Designing a minibinder against dTDP-4-dehydrorhamnose 3,5-epimerase

The target, bacterial dTDP-4-dehydrorhamnose 3,5-epimerase: MQFTQAELKGVWLIEPTPVIDDRGSFTRVFCEKEMADFGLATRFVQHSRSHSVRKGTLRGLHFQEEPHTEVKLVSCACGAIFDVVVDLRPNSPTRNRWLGFELTPENMKQVYIPAGFAHGFQTLTEDAEVSYLISQFYTPHAATGVRFNDPAFSINWPLMPTAMSERDRTWPLVRKLVS

The starting binder, 94 residues long: GSISAETLKELFENYPDYAEYLFKAQPGFFGELFLEYFEKLSPETQAEALKIVKRLRKLAEEIKKTKDPKKKRKLAEEYQELWDKLWEIFQKAQ

In silico complex, binder last:
């Protein structure tokens, strides 16, 4: 697998290498040893998949508060998504900055998202499926979010959102910025 | 789908502020999918949606210029309320 550190420190792009023959392909999509060689988390205690019916479905921006912070490894199993990560680390020089990644089954790209980031995505196709490996158990009292259209981020979502949960539309704006 | 030349001409003639916005500001959000939903609205609802879009754009500019955190938050809250109204309009068109 190829590992590339993204522009926001601690975010990695992981690109598996397919082995191709006449039947199709075999692809190792996770290796604890390779992750450890780059100093990345290796223990992912919950593996999940989401299905989104409509093109333009937007989910996020989600995180869990300390001490229940999460590392996530995210890929697209079906369709295509625009995956977004936002730096929420309190003293980060890149706080409130974001990155977007187009993830598809064809490009096999995975995004490694360290603790202290919020995560979301917008589907670029009908019937998109997202695969998640998460390093922490879902903890409802710590599970929270920030708003997808917060002007502090100014995320360039590729489509008008077509489906969102009420909770995802109503997360608080960041900032508390000082008063 | 693609936008026809006739549809673009109608947009420039009847909704010049929106047409200018479409070509300049946020092509992804106000692109093909937005236009697809917009075309399904009645003329009265189209006019309402464009008033909301125009106000949202103005609010985004004001928020960017505003340094006072309390005023900035108040502007952002108005932005969110109007965005929710636009959302409701397009949910009915689906």
């Amino acid at each position: 697998m190829q590992f590339t550190q993204a522009e926001l420190k601690g975010v990695w792009l992981i690109e598996p290498t397919p082995v191709i023959d006449d039947r199709g392909s075999f692809t190792r999509v996770f290796c604890e040893k390779e992750m450890a060689d780059f100093g990345l988390a290796t223990r992912f205690v919950q593996h999940s998949r989401s299905h989104s019916v409509r093109k333009g479905t937007l989910r996020g921006l989600h995180f869990q508060e300390e001490p229940h912070t999460e590392v996530k490894l995210v890929s697209c199993a079906c369709g295509a998504i625009f995956d977004v990560v936002v730096d929420l680390r309190p003293n980060s020089p890149t706080r409130n900055r974001w990155l977007g990644f187009e993830l598809t089954p064809e490009n096999m790209k995975q995004v490694y998202i360290p603790a202290g980031f919020a995560h979301g995505f917008q589907t670029l196709t009908e019937d998109a499926e997202v695969s998640y490996l998460i390093s922490q158990f879902y903890t409802p009292h710590a599970a929270t979010g920030v708003r997808f259209n917060d002007p502090a981020f100014s995320i360039n979502w590729p489509l008008m959102p077509t489906a969102m949960s009420e909770r995802d539309r109503t997360w608080p704006l960041v900032r508390k910025l000082v008063s | 789908g693609s936008i026809s030349a006739e549809t673009l001409k109608e947009l420039f003639e009847n909704y010049p502020d929106y047409a200018e916005y479409l070509f300049k500001a946020q092509p992804g959000f106000f692109g093909e999918l937005f236009l697809e939903y917009f075309e399904k609205l009645s003329p009265e609802t189209q006019a309402e949606a464009l008033k909301i879009v125009k106000r949202l754009r103005k609010l985004a500019e004001e928020i960017k210029k505003t340094k006072d955190p309390k005023k900035k938050r108040k502007l952002a809250e108005e932005y969110q309320e109007l965005w929710d109204k636009l959302w409701e309009i397009f949910q009915k068109a689906q």

The site consisted mostly of target loops. Binder Phe29, in a loop, and Leu33, Phe34 and Tyr37, on helix 3, lay against the target stretch from Leu159 to Thr162. Binder helix 5 met the same stretch and reached target Arg147, Phe148 and Asn149. Every structure and binding outcome described here was computed, not measured.

1. The Gln94→Leu mutant was predicted to bind about as well as the starting design, which remained the current lead. At the binder's C-terminus, glutamine had hydrogen-bonded to target Arg54 and the Thr162 backbone, whereas leucine only grazed them. Such bonds at a chain end may be worth little, since water competes for them.

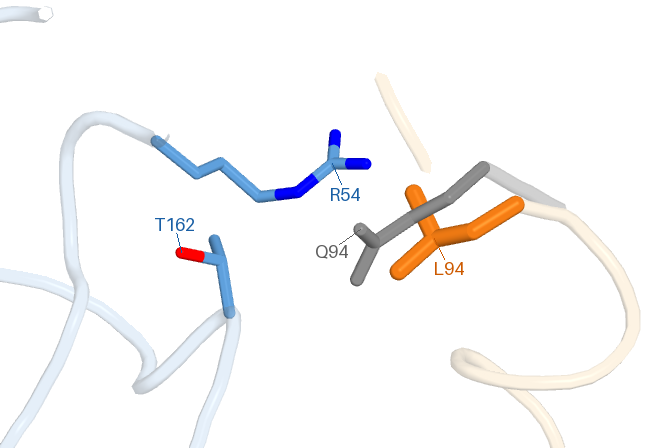
Gln94→Leu, with the old side chain in gray, the new one in orange, and target Arg54 and Thr162 in blue. The close-ups each come from a single predicted structure, whose polar contacts are dashed; the text counts only contacts that most of the models share.

2. When Phe29→Ile was applied, predicted binding went down. The loop phenylalanine had rested on target Met160 and Pro161, and the mutant could not be placed reliably on the target. A smaller, branched side chain probably could not replace the flat ring.

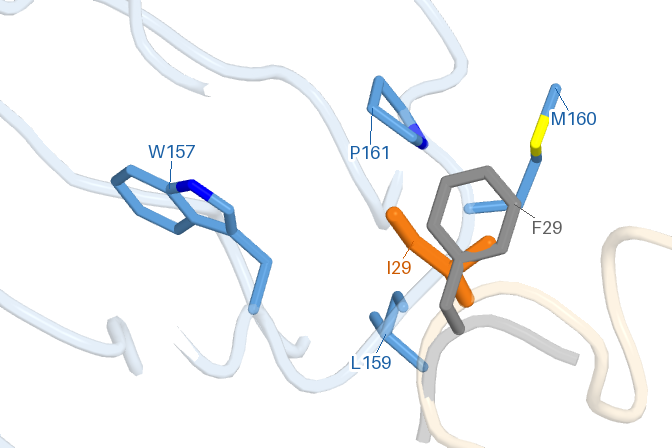
Phe29→Ile beside target Trp157, Leu159, Met160 and Pro161.

3. The binder bearing Phe29→Val was modelled as engaging the target less tightly than the current lead. Again no dependable pose emerged. Valine and isoleucine are both hydrophobic and β-branched, so hydrophobicity alone seemed insufficient here.

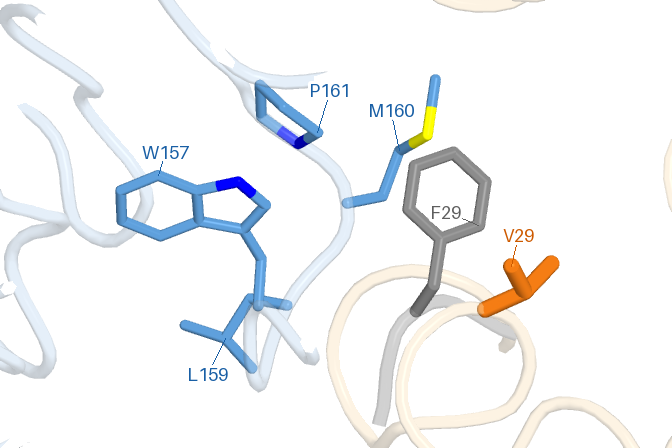
Phe29→Val beside target Trp157, Leu159, Met160 and Pro161.

4. The computed outcome of Leu33→Phe was a less stable complex. Leucine on helix 3 had fitted against target Leu159 and Thr162. The rigid ring may have been too bulky, although the mutant's placement was too uncertain to show this.

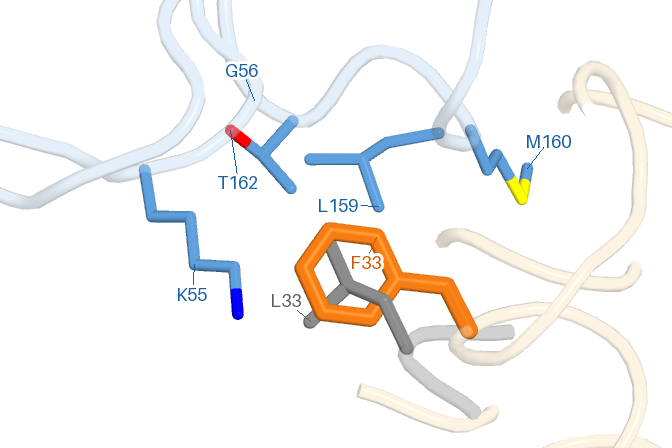
Leu33→Phe near target Lys55, Leu159, Met160 and Thr162.

5. As for the Gly28→Glu mutant, it was predicted to bind worse. This loop glycine had only skimmed target Trp157 through Met160, and the mutant had no well-defined binding mode. The loop may have needed glycine's backbone freedom or lacked room for a charged side chain.

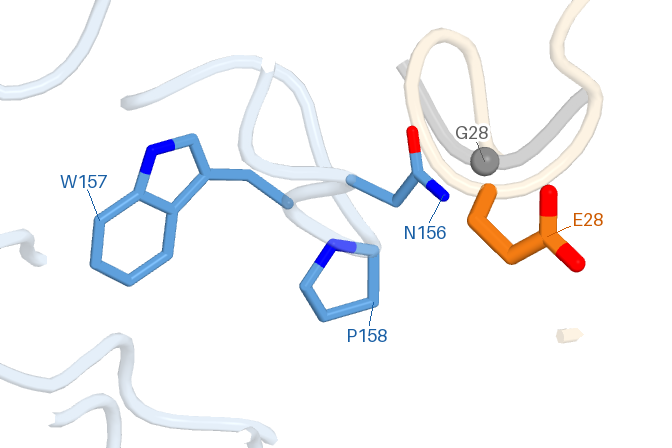
Gly28→Glu near target Asn156, Trp157 and Pro158.

6. Together, Tyr37→Gln, Pro69→Glu and Lys72→Arg were expected to raise affinity greatly, and this mutant became the current lead. On helix 3, tyrosine had leaned on target Met160 and Thr162; glutamine lay against Leu159 and Met160 and hydrogen-bonded to the Met160 backbone, a natural role for an amide beside an exposed loop. On helix 5, position 69 exchanged packing on target Val178 for a glancing contact with Arg175, while arginine at 72 reached target Leu177 where lysine had had no steady partner. The pose also shifted. Binder Glu36 gained a salt bridge to target Lys55, and binder Tyr79 and Trp83 met target Pro151 and Asn149, respectively, while some packing on target Pro161 and Thr162 was lost. No single substitution could be credited.

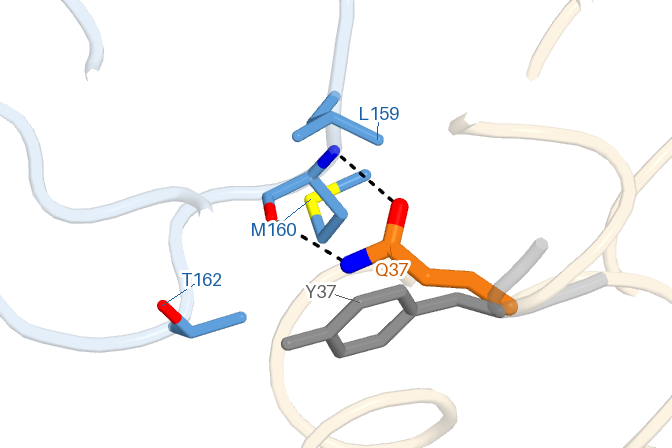
Tyr37→Gln with target Leu159, Met160 and Thr162, the old binder superimposed on the new pose.

7. The Ala76→Glu mutant was predicted to bind better and was carried forward. Alanine on helix 5 had scarcely reached target Pro151 and Leu173. The longer glutamate packed against Leu173 and formed a salt bridge with target Arg175. Binder Arg72 moved from target Leu177 to lie beside Arg175, so the new carboxylate may also have offset repulsion between the two arginines.

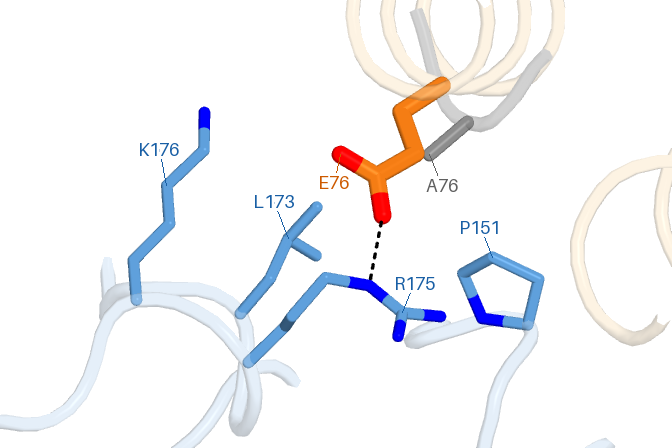
Ala76→Glu with target Pro151, Leu173, Arg175 and Lys176.

8. When Ala49→Val was applied, predicted binding went up, giving a new current lead. Neither residue at this helix 4 position made lasting contact with the target. Elsewhere, the binder Gly28 backbone gained a hydrogen bond to target Asn156 and binder Phe30 settled on target Leu159 and Met160, while helix 5 lost some contacts with target Arg147 and Pro161. The effect was presumably indirect, perhaps through the binder's internal packing.

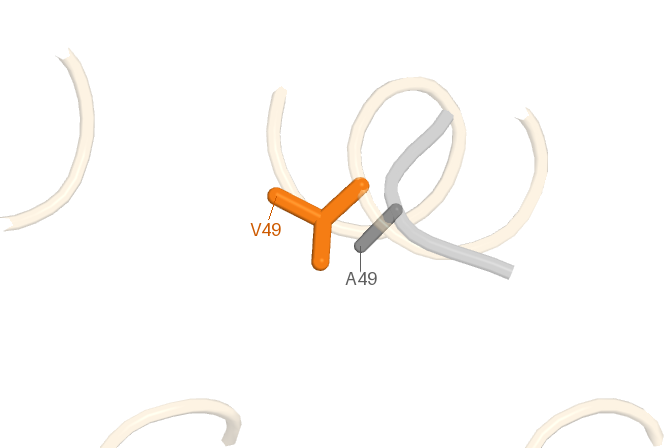
Ala49→Val, with no target residue near enough to draw.

9. The binder bearing Tyr21→Val was modelled as engaging the target about as tightly as the current lead, which was retained. This helix 2 position had no steady target partner with either side chain, consistent with its tolerance.

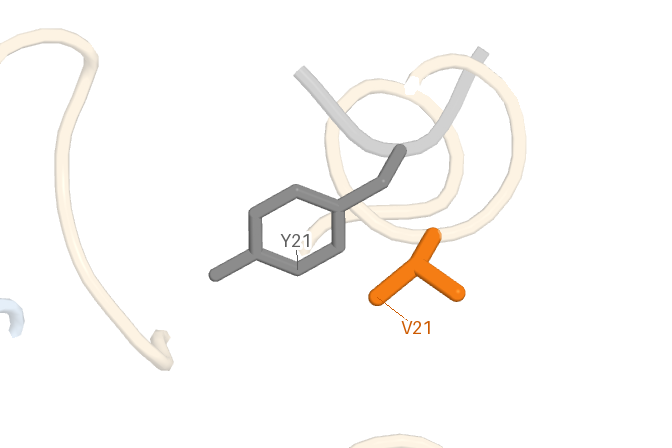
Tyr21→Val, with no target residue near enough to draw.

10. The computed outcome of Trp83→Tyr was a destabilized complex. On helix 5, tyrosine touched the same target residues as tryptophan: Phe148, Asn149 and Met160. However, binder Tyr79 lost its hydrogen bond to the target Asn149 backbone, and binder Trp87 came away from target Met160. The larger indole may have held these neighbours in position.

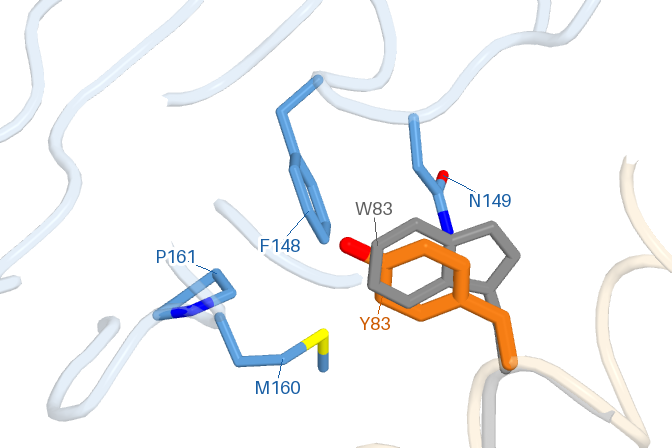
Trp83→Tyr with target Phe148, Asn149, Met160 and Pro161.

11. For the Leu33→Met mutant, the prediction was about the same binding, and the current lead stood. Methionine kept leucine's contacts with target Leu124, Pro158 and Leu159 and also reached Lys55. A flexible hydrophobic chain seemed to fit where phenylalanine had not, though that ring had been tried in an earlier pose.

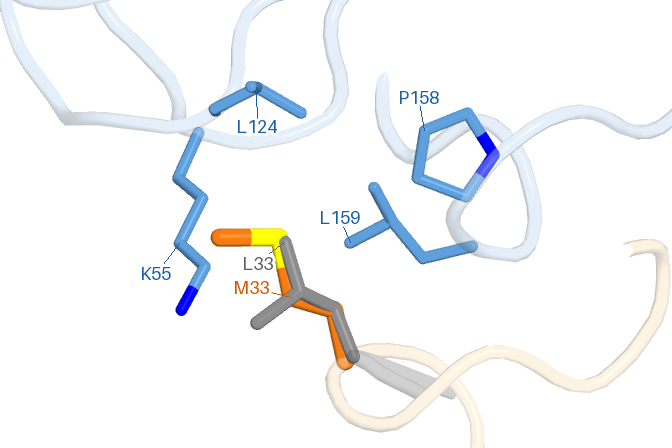
Leu33→Met with target Lys55, Leu124, Pro158 and Leu159.

12. Lys64→Leu was expected to leave affinity roughly intact and was not kept. On helix 4, a hydrogen bond to target Ser154 gave way to packing against Pro151 and Ala152. The polar loss and nonpolar gain may have cancelled.

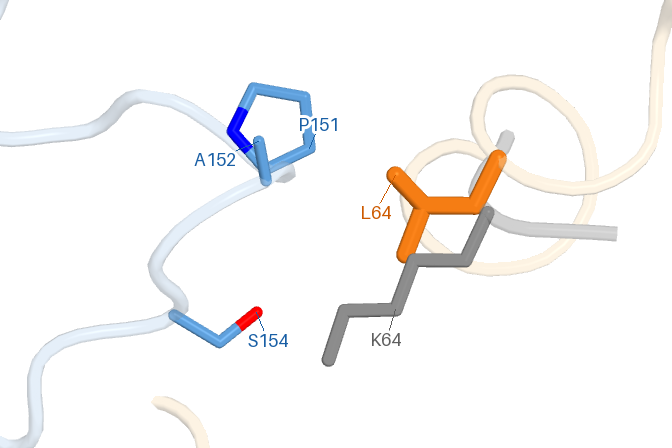
Lys64→Leu with target Pro151, Ala152 and Ser154.

13. The mutant combining Phe34→Val, Gln37→Leu and Trp83→Val was predicted to bind far worse. All three original residues had touched target Met160, and no trustworthy pose remained. The substitutions removed two large rings and the amide that bonded to the target backbone, probably dismantling the surface around Met160. Their individual costs could not be separated.

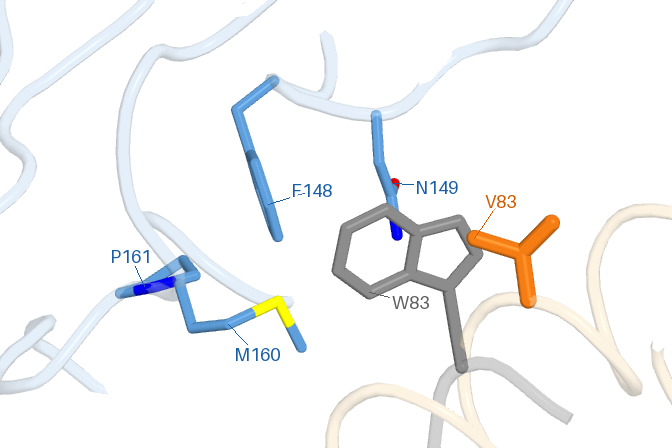
Trp83→Val with target Phe148, Asn149, Met160 and Pro161.

14. When Phe30→Ile was applied, predicted binding fell. The loop phenylalanine had covered target Leu159 and Met160, whereas isoleucine sat on Pro158. Binder Gly31 lost its backbone hydrogen bonds to target Trp157 and Pro158, suggesting that the ring had kept the loop aligned. A new salt bridge from binder Asp84 to target Arg169 was apparently not enough to compensate.

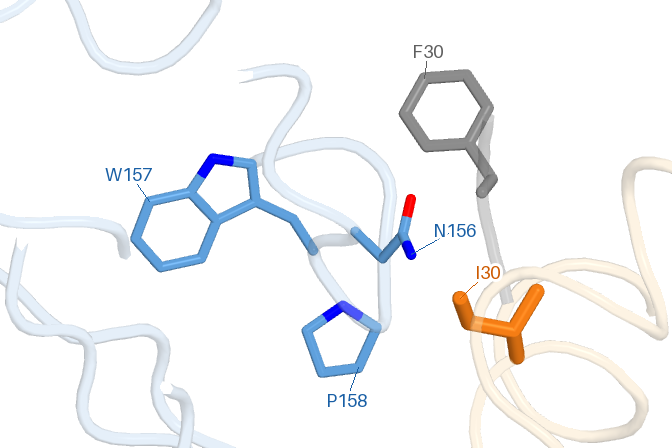
Phe30→Ile with target Asn156, Trp157 and Pro158, the old binder superimposed on the new pose.

15. The binder bearing Gly31→Met was modelled as engaging the target far less tightly than the current lead. Glycine had paired backbone to backbone with target Trp157 and Pro158, while methionine found no stable contact. Binder Gly28 also lost its bond to target Asn156, and binder Phe30 slid from target Leu159 and Met160 to Leu124 and Pro158. So close a backbone approach probably left no room for the side chain.

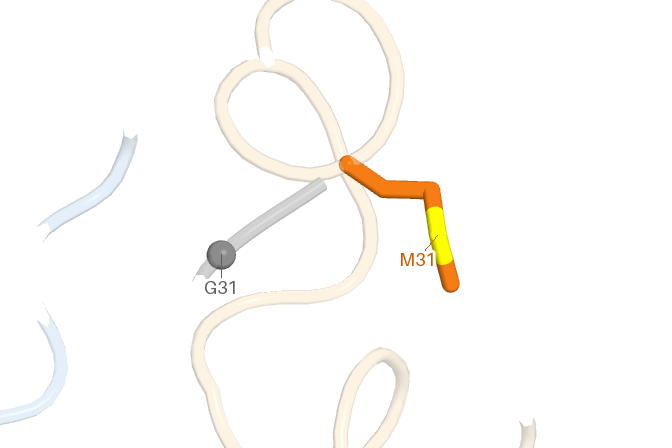
Gly31→Met, with the old binder superimposed on the new pose and no target residue near enough to draw.

16. The computed outcome of Gln91→Thr was a less stable complex. Glutamine on helix 5 had hydrogen-bonded to the target Thr162 backbone. Threonine merely rested against that residue, probably being too short to make the bond.

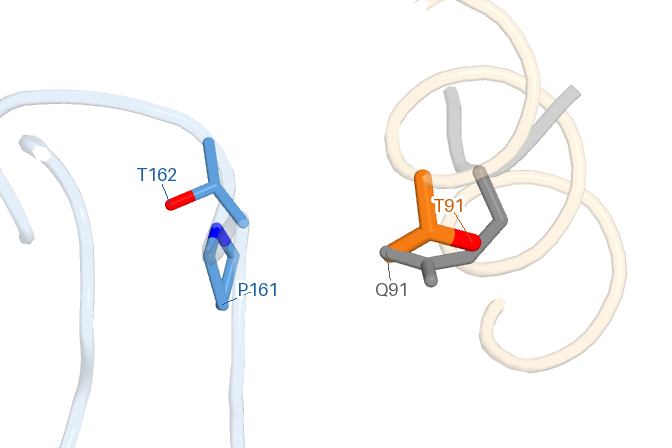
Gln91→Thr with target Pro161 and Thr162.

17. As for the Gln91→Leu mutant, it was predicted to bind worse. Leucine, which has no polar group in its side chain, only brushed target Pro161 and Thr162. Binder Trp87 gained a hydrogen bond to the target Pro161 backbone, while binder Phe30 lost contact with target Leu159. Both substitutions at 91 thus suggested a need for reach as well as polarity.

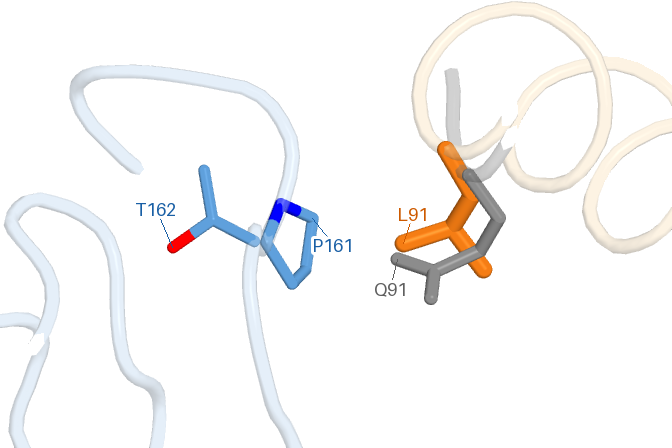
Gln91→Leu with target Pro161 and Thr162.

The best design overall was mutant 8, which carried Tyr37→Gln, Ala49→Val, Pro69→Glu, Lys72→Arg and Ala76→Glu. It was predicted to bind far better than the start, with a confidently modelled interface.

Its sequence: GSISAETLKELFENYPDYAEYLFKAQPGFFGELFLEQFEKLSPETQAEVLKIVKRLRKLAEEIKKTKDEKKRRKLEEEYQELWDKLWEIFQKAQ

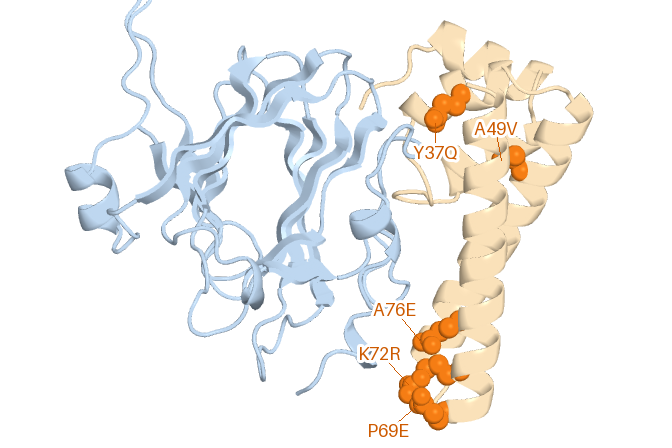
The final complex, with the target in pale blue, the binder in pale orange, and side chains that differ from the start as orange spheres.

The predictions favored a binder that surrounded target Met160 with hydrophobic side chains: binder Phe30, Phe34, Trp83, Leu86, Trp87 and Phe90, with leucine or methionine nearby at 33. They also favored hydrogen bonds to the target backbone, from binder Gly31 and the long amides of Gln37 and Gln91. Acidic residues suited the basic edges of the site, with binder Glu36 facing target Lys55, and binder Glu69 and Glu76 facing target Arg175, though only Glu76 was tested alone. Away from the interface, valine was preferred to alanine at binder position 49, while positions 21, 64 and 94 tolerated the substitutions tried. In the backgrounds tested, the predictions argued against replacing binder Gly28 or Gly31, shrinking the aromatics at 29, 30 or 83, placing phenylalanine at 33, or giving up the amide at 91.